Design review of an antibody Fv against an Owenweeksia hongkongensis protein

Target, an endonuclease domain-containing protein from Owenweeksia hongkongensis (residues written without a prefix): MPKTYSINGVQLKTNYLKLFYNPKLKQRARTFRKARNLPEVLFWVRVNKGQFYGLDFDRQKIVGNYIVDFYCKSLGLIVEIDGSSHLGREEEDAVREAWLSDQGCRIIRFTTVLILEHMDQVIEELEDFVLENYT

Starting Fv (heavy and light residues prefixed H: and L:, numbered sequentially along each chain): VH: EVKLEESGGGLVQPGGSMKLSCVASGFDLDDAVMNWVRQSPEKGLEWVAEIDTDGEESVTYYAESVKGRFTISSDKSKRSVYLQMNNLRAEDTGIYFCSLTDEDGEYWGQGTLVTVSS VL: QAVVTQESALTTSPGETVTLTCRSSTGAVLKTNGVNWVQEKPDHLFTGLIGGTDNRLPGVPARFSGSLIGDKAALTITGAQTDDEAIYFCALNTPTGIVFGGGTKLTVL

Folding the sequences together gives this model.
Amino acid sequence: MPKTYSINGVQLKTNYLKLFYNPKLKQRARTFRKARNLPEVLFWVRVNKGQFYGLDFDRQKIVGNYIVDFYCKSLGLIVEIDGSSHLGREEEDAVREAWLSDQGCRIIRFTTVLILEHMDQVIEELEDFVLENYT
Amino acid sequence: EVKLEESGGGLVQPGGSMKLSCVASGFDLDDAVMNWVRQSPEKGLEWVAEIDTDGEESVTYYAESVKGRFTISSDKSKRSVYLQMNNLRAEDTGIYFCSLTDEDGEYWGQGTLVTVSS
Amino acid sequence: QAVVTQESALTTSPGETVTLTCRSSTGAVLKTNGVNWVQEKPDHLFTGLIGGTDNRLPGVPARFSGSLIGDKAALTITGAQTDDEAIYFCALNTPTGIVFGGGTKLTVL
């Protein structure tokens, strides 16, 4: 039976995406996952192991020709933290986001300040975003 | 070296069921993307299903023509990928290959023949 | 669903350069579509040649190269050899799955 998800009794509509996977990025993604970046670790601790309504988030996931900070496979949802994406980001950010959106991904961004100082607001904004876009 | 070996094919009647296996040697399935692809004279190569074991949750994808009838699964401890095929139709006849995508390339097995005929 | 179209057959001679193409019905093929090229030899022996549009896989001879030409993906064999006689498939990644072309039978005479 397919897994189902809900937030506060409201059933979510999943969005599993079959995306191109560039295997040449595997070593870089492993390196990024080993790096201890405080805002990413703080977010990870709050959402890992299904703590966010049973949804799984993967760190430094390969999506097409890109590595994203966090990816929720069941929603096709990318979570990006400002500053943590500085590495490897060039003038190509607009092209990257356009491609990801065209493939059906949704992207939500949080600043490092918000993550470091207002995590309960981050989680509330993520809840609202998911309820708004996946119901 | 990566080697893939499919098994489990044979003759089956329409409406029947069959389970295919693919054993991978020389590769860990912990963060692998594995596919089943079939070949027939009528349709050439046709993607059937994918299992992505990267991350905490394995995710499966299916071609529209097999969705609801076929189930892809894996057993990482046995380095195996499976394709459970139910309610088989004549158009499912073909040679079924498993393939593995890795940072060093795309590897294919030798295939196993499935014939669905009355 | 996208339809991927390849030449059905091409003939070349040893030493010549030949280019096989791969077109999508939904528009121009982009590098980000991650085009793969696969060679099929007798007894259903499949060998991956090109991944990610232009990345030659390990062990694949240098005469094989992948590229984009205009709106199409291309596989170029520079200096074809008799053992390059095979069927060549391209595959495009799409949001709903992998779509293969019909294959190009290359004859080397």

Every structure and binding effect described here was predicted by computation, not measured.

Mutant 1. With H:V59I and L:T96A, the predicted interface was likely as good as that of the template, meaning the best design so far, here the starting Fv. H:V59 had rested against K73, while L:T96 had no consistent target contact. The mutant could not be placed reliably on the target, so contacts did not explain the tie. Neither edit was kept.

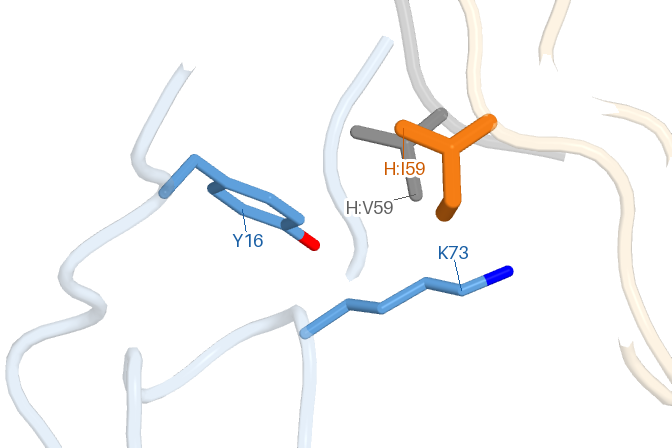
H:V59I near Y16 and K73, with the old side chain gray, the new one orange and target residues blue. In every panel, a dashed line is a polar contact in that particular model; the text counts only contacts that most of the models share.

Mutant 2. The H:E56S variant was predicted to bind more strongly than the template. The CDR-H2 glutamate had hydrogen-bonded to D58 through the backbone, but held its negative charge close to D56. Serine kept that bond and added another to D58, probably also easing repulsion. Nearby, H:D54 gained packing against Y21 and H:E57 lost its packing against D56. This mutant became the template.

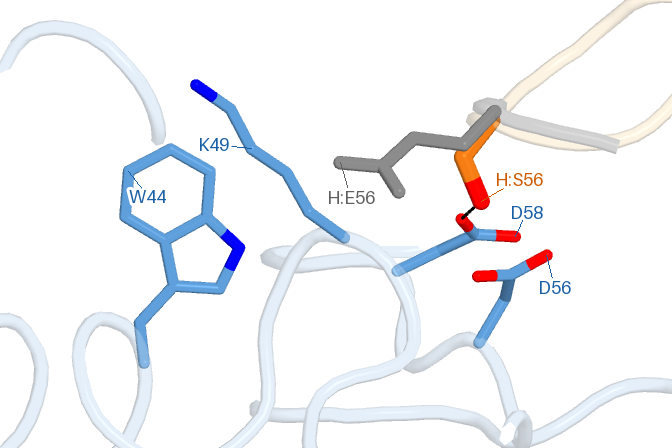
H:E56S with target residues W44, K49, D56 and D58.

Mutant 3. H:S56D with L:G34K brought a large loss in predicted affinity, and the pair was dropped. Aspartate replaced the serine bonded to D58, and lysine replaced a CDR-L1 glycine that had grazed F20. No dependable complex emerged, so renewed repulsion from D56 and crowding at F20 remained only possible causes.

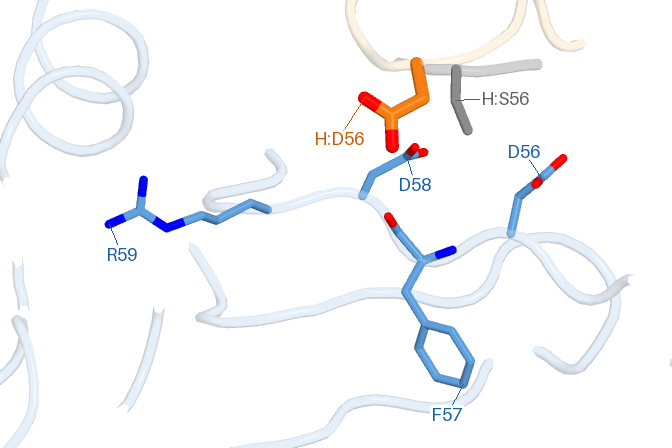
H:S56D, overlaid on the earlier design's pose, with D56, F57, D58 and R59.

Mutant 4. Modelled binding with H:G55Y, H:V59Y and L:I98E worsened sharply, and the template stayed. H:G55 had brushed D58 and K73, H:V59 had lain against Y16 and K73, and L:I98 had just reached K18. Two tyrosines may have overfilled the space around CDR-H2, but the new arrangement was uncertain and no edit was tested alone.

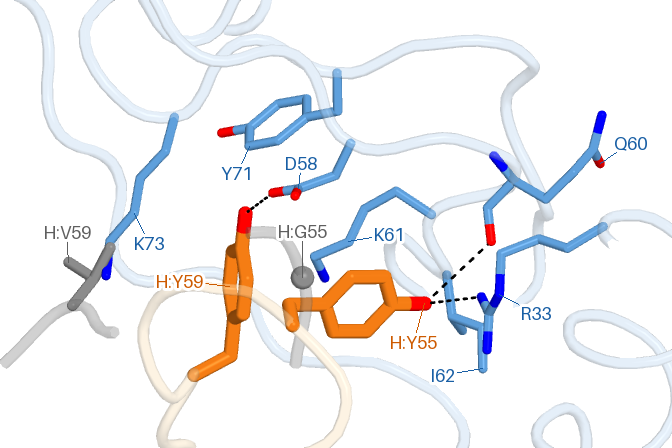
H:G55Y and H:V59Y with target residues including D58, K61, Y71 and K73.

Mutant 5. With H:D31S and H:V59M, the computed interface was likely worse than the template's, and both edits were set aside. Serine removed the CDR-H1 charge that had paired with R30, while methionine put a longer side chain where valine had fitted against Y16 and K73. Either could have mattered, as the new contacts were unresolved.

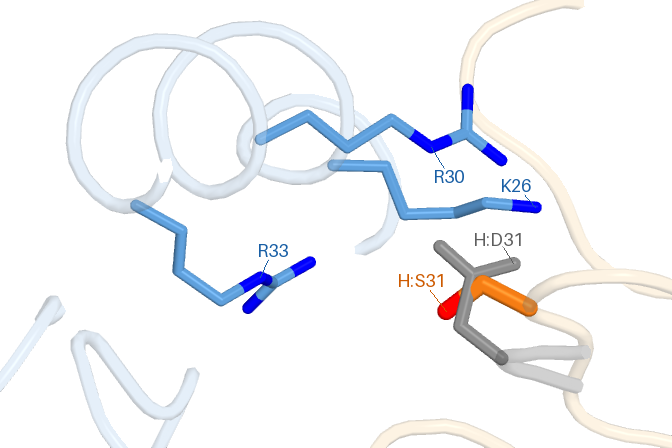
H:D31S with target residues K26, R30 and R33.

Mutant 6. The variant carrying H:S56R and L:N55G was predicted to bind more weakly than the template and was not kept. It gave up the serine bonded to D58 and a CDR-L2 asparagine that had skimmed K24. A positive charge might seem suited to D56 and D58, but arginine may have been too large. No reliable structure was available to check this.

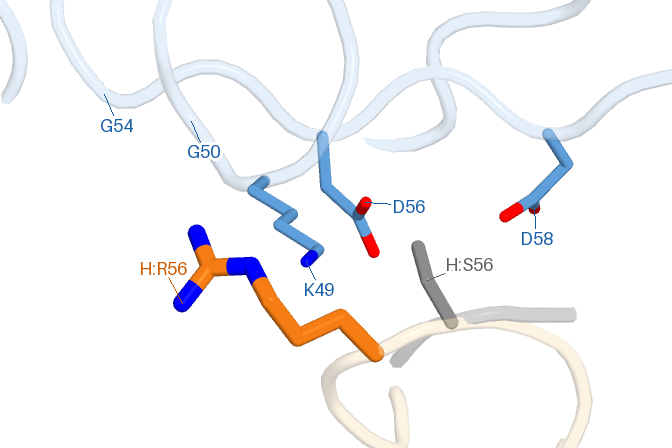
H:S56R with target residues including K49, D56 and D58.

Mutant 7. H:T101D with L:T32A made little difference to predicted affinity, so the template stood. In CDR-H3, aspartate only grazed P23, against which threonine had packed. In CDR-L1, alanine stayed against W99 but lost threonine's hydrogen bond to it, which suggested that the bond was dispensable.

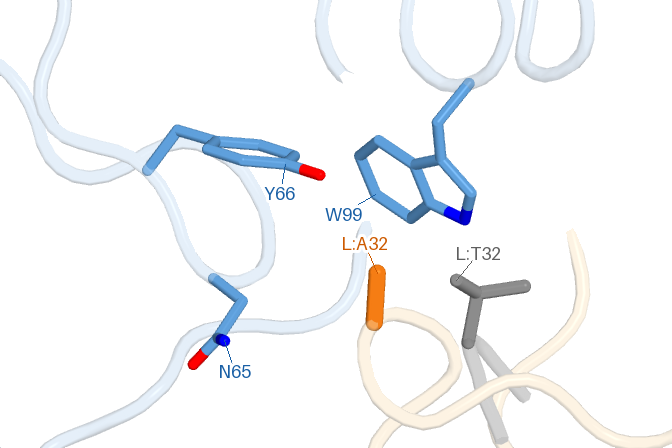
L:T32A with target residues N65, Y66 and W99.

Mutant 8. Predicted binding with H:D31V and H:D54W worsened greatly, and both edits were discarded. H:D31 had formed a salt bridge with R30. H:D54 had formed one with K61, besides packing against Y21 and K61 and making a backbone hydrogen bond to K73. The mutant's placement was unclear, but trading two charge pairs for hydrophobic side chains was a plausible cause.

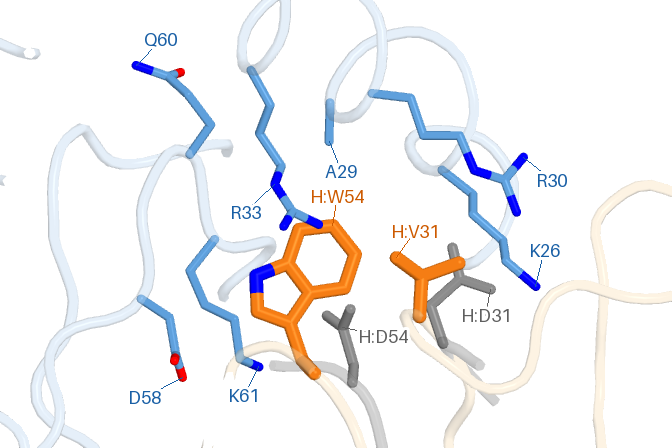
H:D54W and H:D31V with target residues including K26, R30, D58 and K61.

Mutant 9. With H:T101E and L:N55K, the modelled interface was likely poorer than that of the template, which was retained. H:T101 had sat against P23, and L:N55 had lightly touched K24. The new lysine may have repelled K24, or glutamate may have fitted poorly beside the proline. Without a trustworthy complex, both ideas stayed tentative.

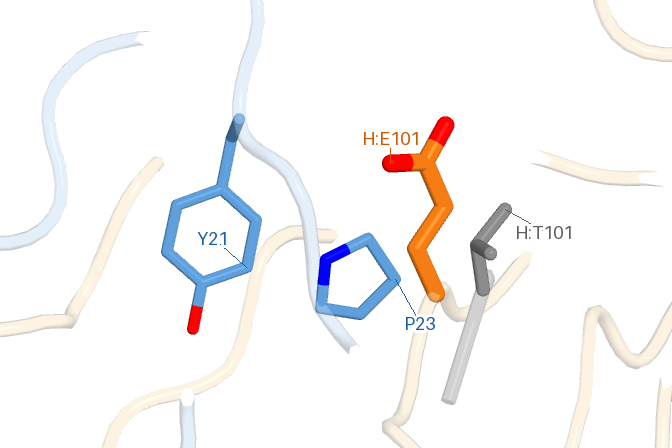
H:T101E with target residues Y21 and P23.

Mutant 10. The variant with L:N55D and L:P95R was expected to bind more strongly than the template, and replaced it. L:D55 packed against K24, which asparagine had scarcely reached. In CDR-L3, proline's faint contact with K18 gave way to an arginine that formed a salt bridge with target D102 and hydrogen-bonded to its backbone. Both edits brought opposite charges together, but their contributions were not separated.

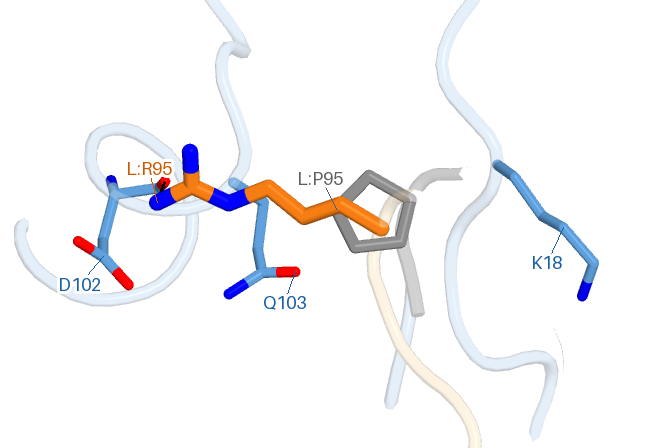
L:P95R with target residues K18, D102 and Q103.

Mutant 11. H:T101N with L:R95N left computed affinity about unchanged, and neither was adopted. L:N95 lost both links to target D102 and only brushed K18, while H:N101 loosened the contact with P23. H:E103 gained a hydrogen bond to the backbone of Q27. Either this compensated, or the arginine's contacts had been worth little.

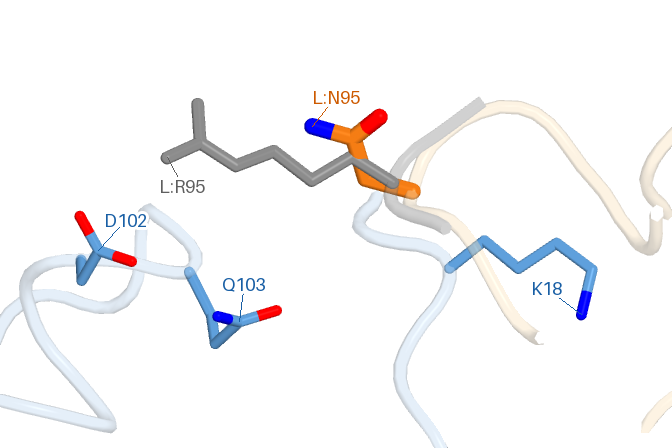
L:R95N with target residues K18, D102 and Q103.

Mutant 12. Predicted binding with L:L57F and L:R95P held, leaving the template in place. Neither residue at L:57 made lasting target contact, and the restored proline gave up target D102 for glancing contacts with K18 and Q103. This pointed to L:N55D as the likelier source of the gain in mutant 10, provided L:L57F was itself neutral.

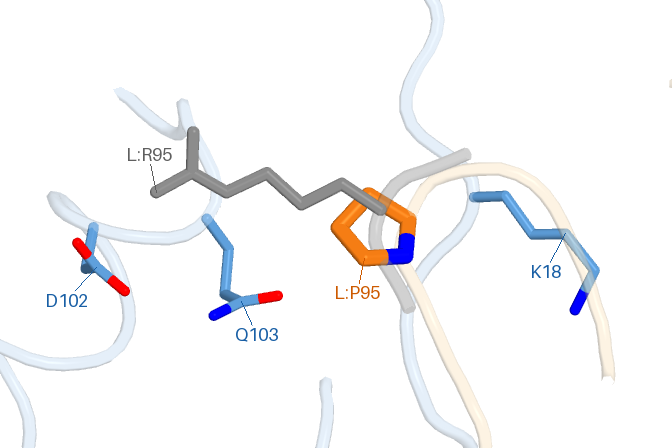
L:R95P with target residues K18, D102 and Q103.

Mutant 13. With H:D31K and L:R95G, the predicted interface was likely far worse than the template's, and the pair was rejected. Glycine removed the arginine that had engaged target D102, a loss tolerated twice before. H:D31 had contacted K26 and paired with R30, so lysine there was probably repelled. The complex was too uncertain to confirm this, and glycine might also have loosened CDR-L3.

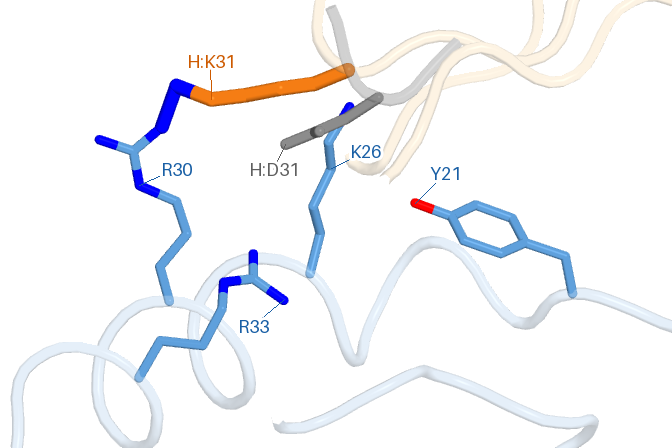
H:D31K with target residues Y21, K26, R30 and R33.

Mutant 14. H:S58T, H:T101D and L:T32A together gave a large gain in predicted affinity, and this mutant became the template. H:58 had no stable target contact before or after. H:D101 eased away from P23, and L:A32 lay against W99 without the hydrogen bond. Elsewhere, H:D52 gained a salt bridge with K73, H:D54 a hydrogen bond to Y21 and H:S56 packing against D56, while H:D31 lost its salt bridge with R30. The edited residues' own contacts did not explain the gain. H:S58T may have settled CDR-H2, since the other two edits had been neutral in mutant 7, but that comparison used a different template.

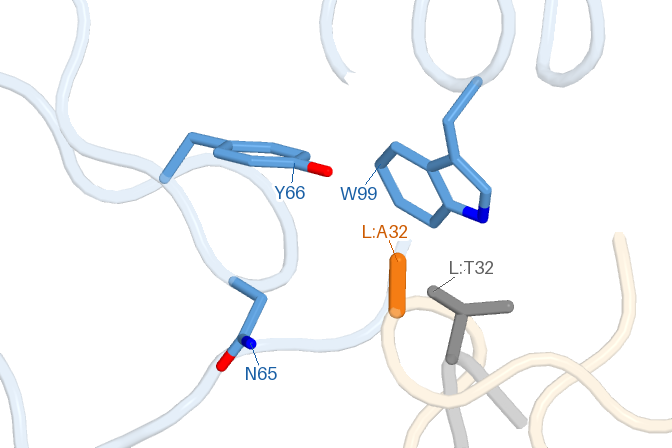
L:T32A with target residues N65, Y66 and W99.

Mutant 15. Modelled binding with H:D31S, H:G55V and L:R95K worsened severely, and none was kept. H:S31 preserved the backbone hydrogen bond to K26, and L:K95 still bonded to the backbone of target D102, though it no longer lay against Q103. H:V55 lost glycine's slight contact with D58, H:D54 lost both contacts with Y21, and H:S56 lost its backbone bond to D58. Glycine allows backbone angles that valine resists, so a distorted CDR-H2 was a reasonable inference.

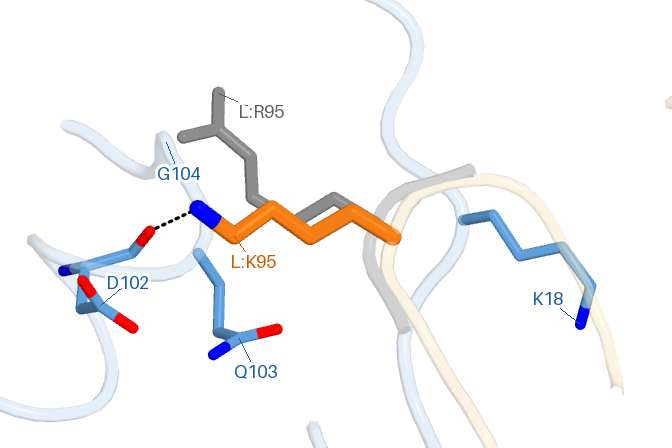
L:R95K with target residues K18, D102, Q103 and G104.

Mutant 16. With L:L30T, the computed interface was likely equal to the template's, and the edit was not carried forward. The CDR-L1 leucine's marginal contact with W99 disappeared, while L:R95 regained a salt bridge with target D102 that the template lacked. These changes were apparently minor or offset each other.

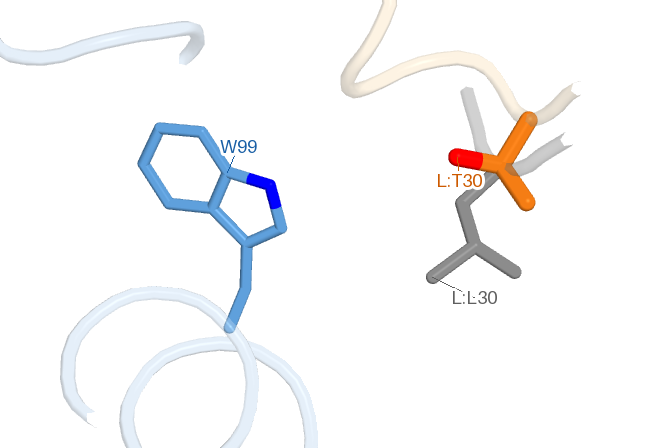
L:L30T with target residue W99.

Mutant 17. The variant with L:L30T and L:N33H was predicted to bind on par with the template, which remained. L:L30 had grazed W99, and L:N33 had grazed F20, W99 and Q103. Neither replacement held a target contact, suggesting that these light touches had contributed little.

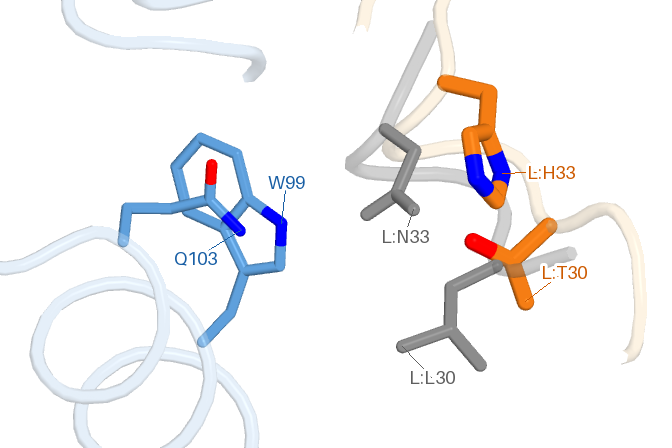
L:N33H and L:L30T with target residues W99 and Q103.

The best design overall was mutant 14, carrying H:E56S, H:S58T, H:T101D, L:T32A, L:N55D and L:P95R. It was predicted to bind far better than the starting Fv, and its interface was modelled with confidence.

Final sequences: VH: EVKLEESGGGLVQPGGSMKLSCVASGFDLDDAVMNWVRQSPEKGLEWVAEIDTDGSETVTYYAESVKGRFTISSDKSKRSVYLQMNNLRAEDTGIYFCSLDDEDGEYWGQGTLVTVSS VL: QAVVTQESALTTSPGETVTLTCRSSTGAVLKANGVNWVQEKPDHLFTGLIGGTDDRLPGVPARFSGSLIGDKAALTITGAQTDDEAIYFCALNTRTGIVFGGGTKLTVL

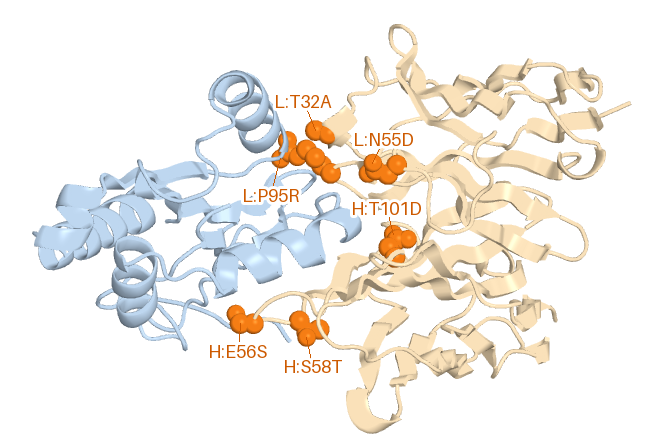
The whole final complex, with the target pale blue, the binder pale orange and side chains that differ from the start as orange spheres.

The predictions favored acidic side chains facing the target's basic residues: H:E50 at K18, H:D52 at K73, H:D54 at K61, H:D102 at K26, H:E103 at R30 and L:D55 at K24. Packing came from H:V33 on Y21, H:W47 and H:Y61 on K18, H:V59 on Y16 and K73, L:N93 on F20 and a small residue at L:32 on W99. Many of these positions were never edited, so their roles rested on modelled contacts alone. The clearest single preference was for small, neutral serine at H:56, beside acidic D56 and D58. L:30, L:33 and L:95 appeared more tolerant.

The predictions also favored keeping H:D31, H:D54 and H:G55. They argued against charge at H:56, bulky replacements in CDR-H2, and lysine at H:31, L:34 or L:55, though most of these warnings came from mutants with several edits.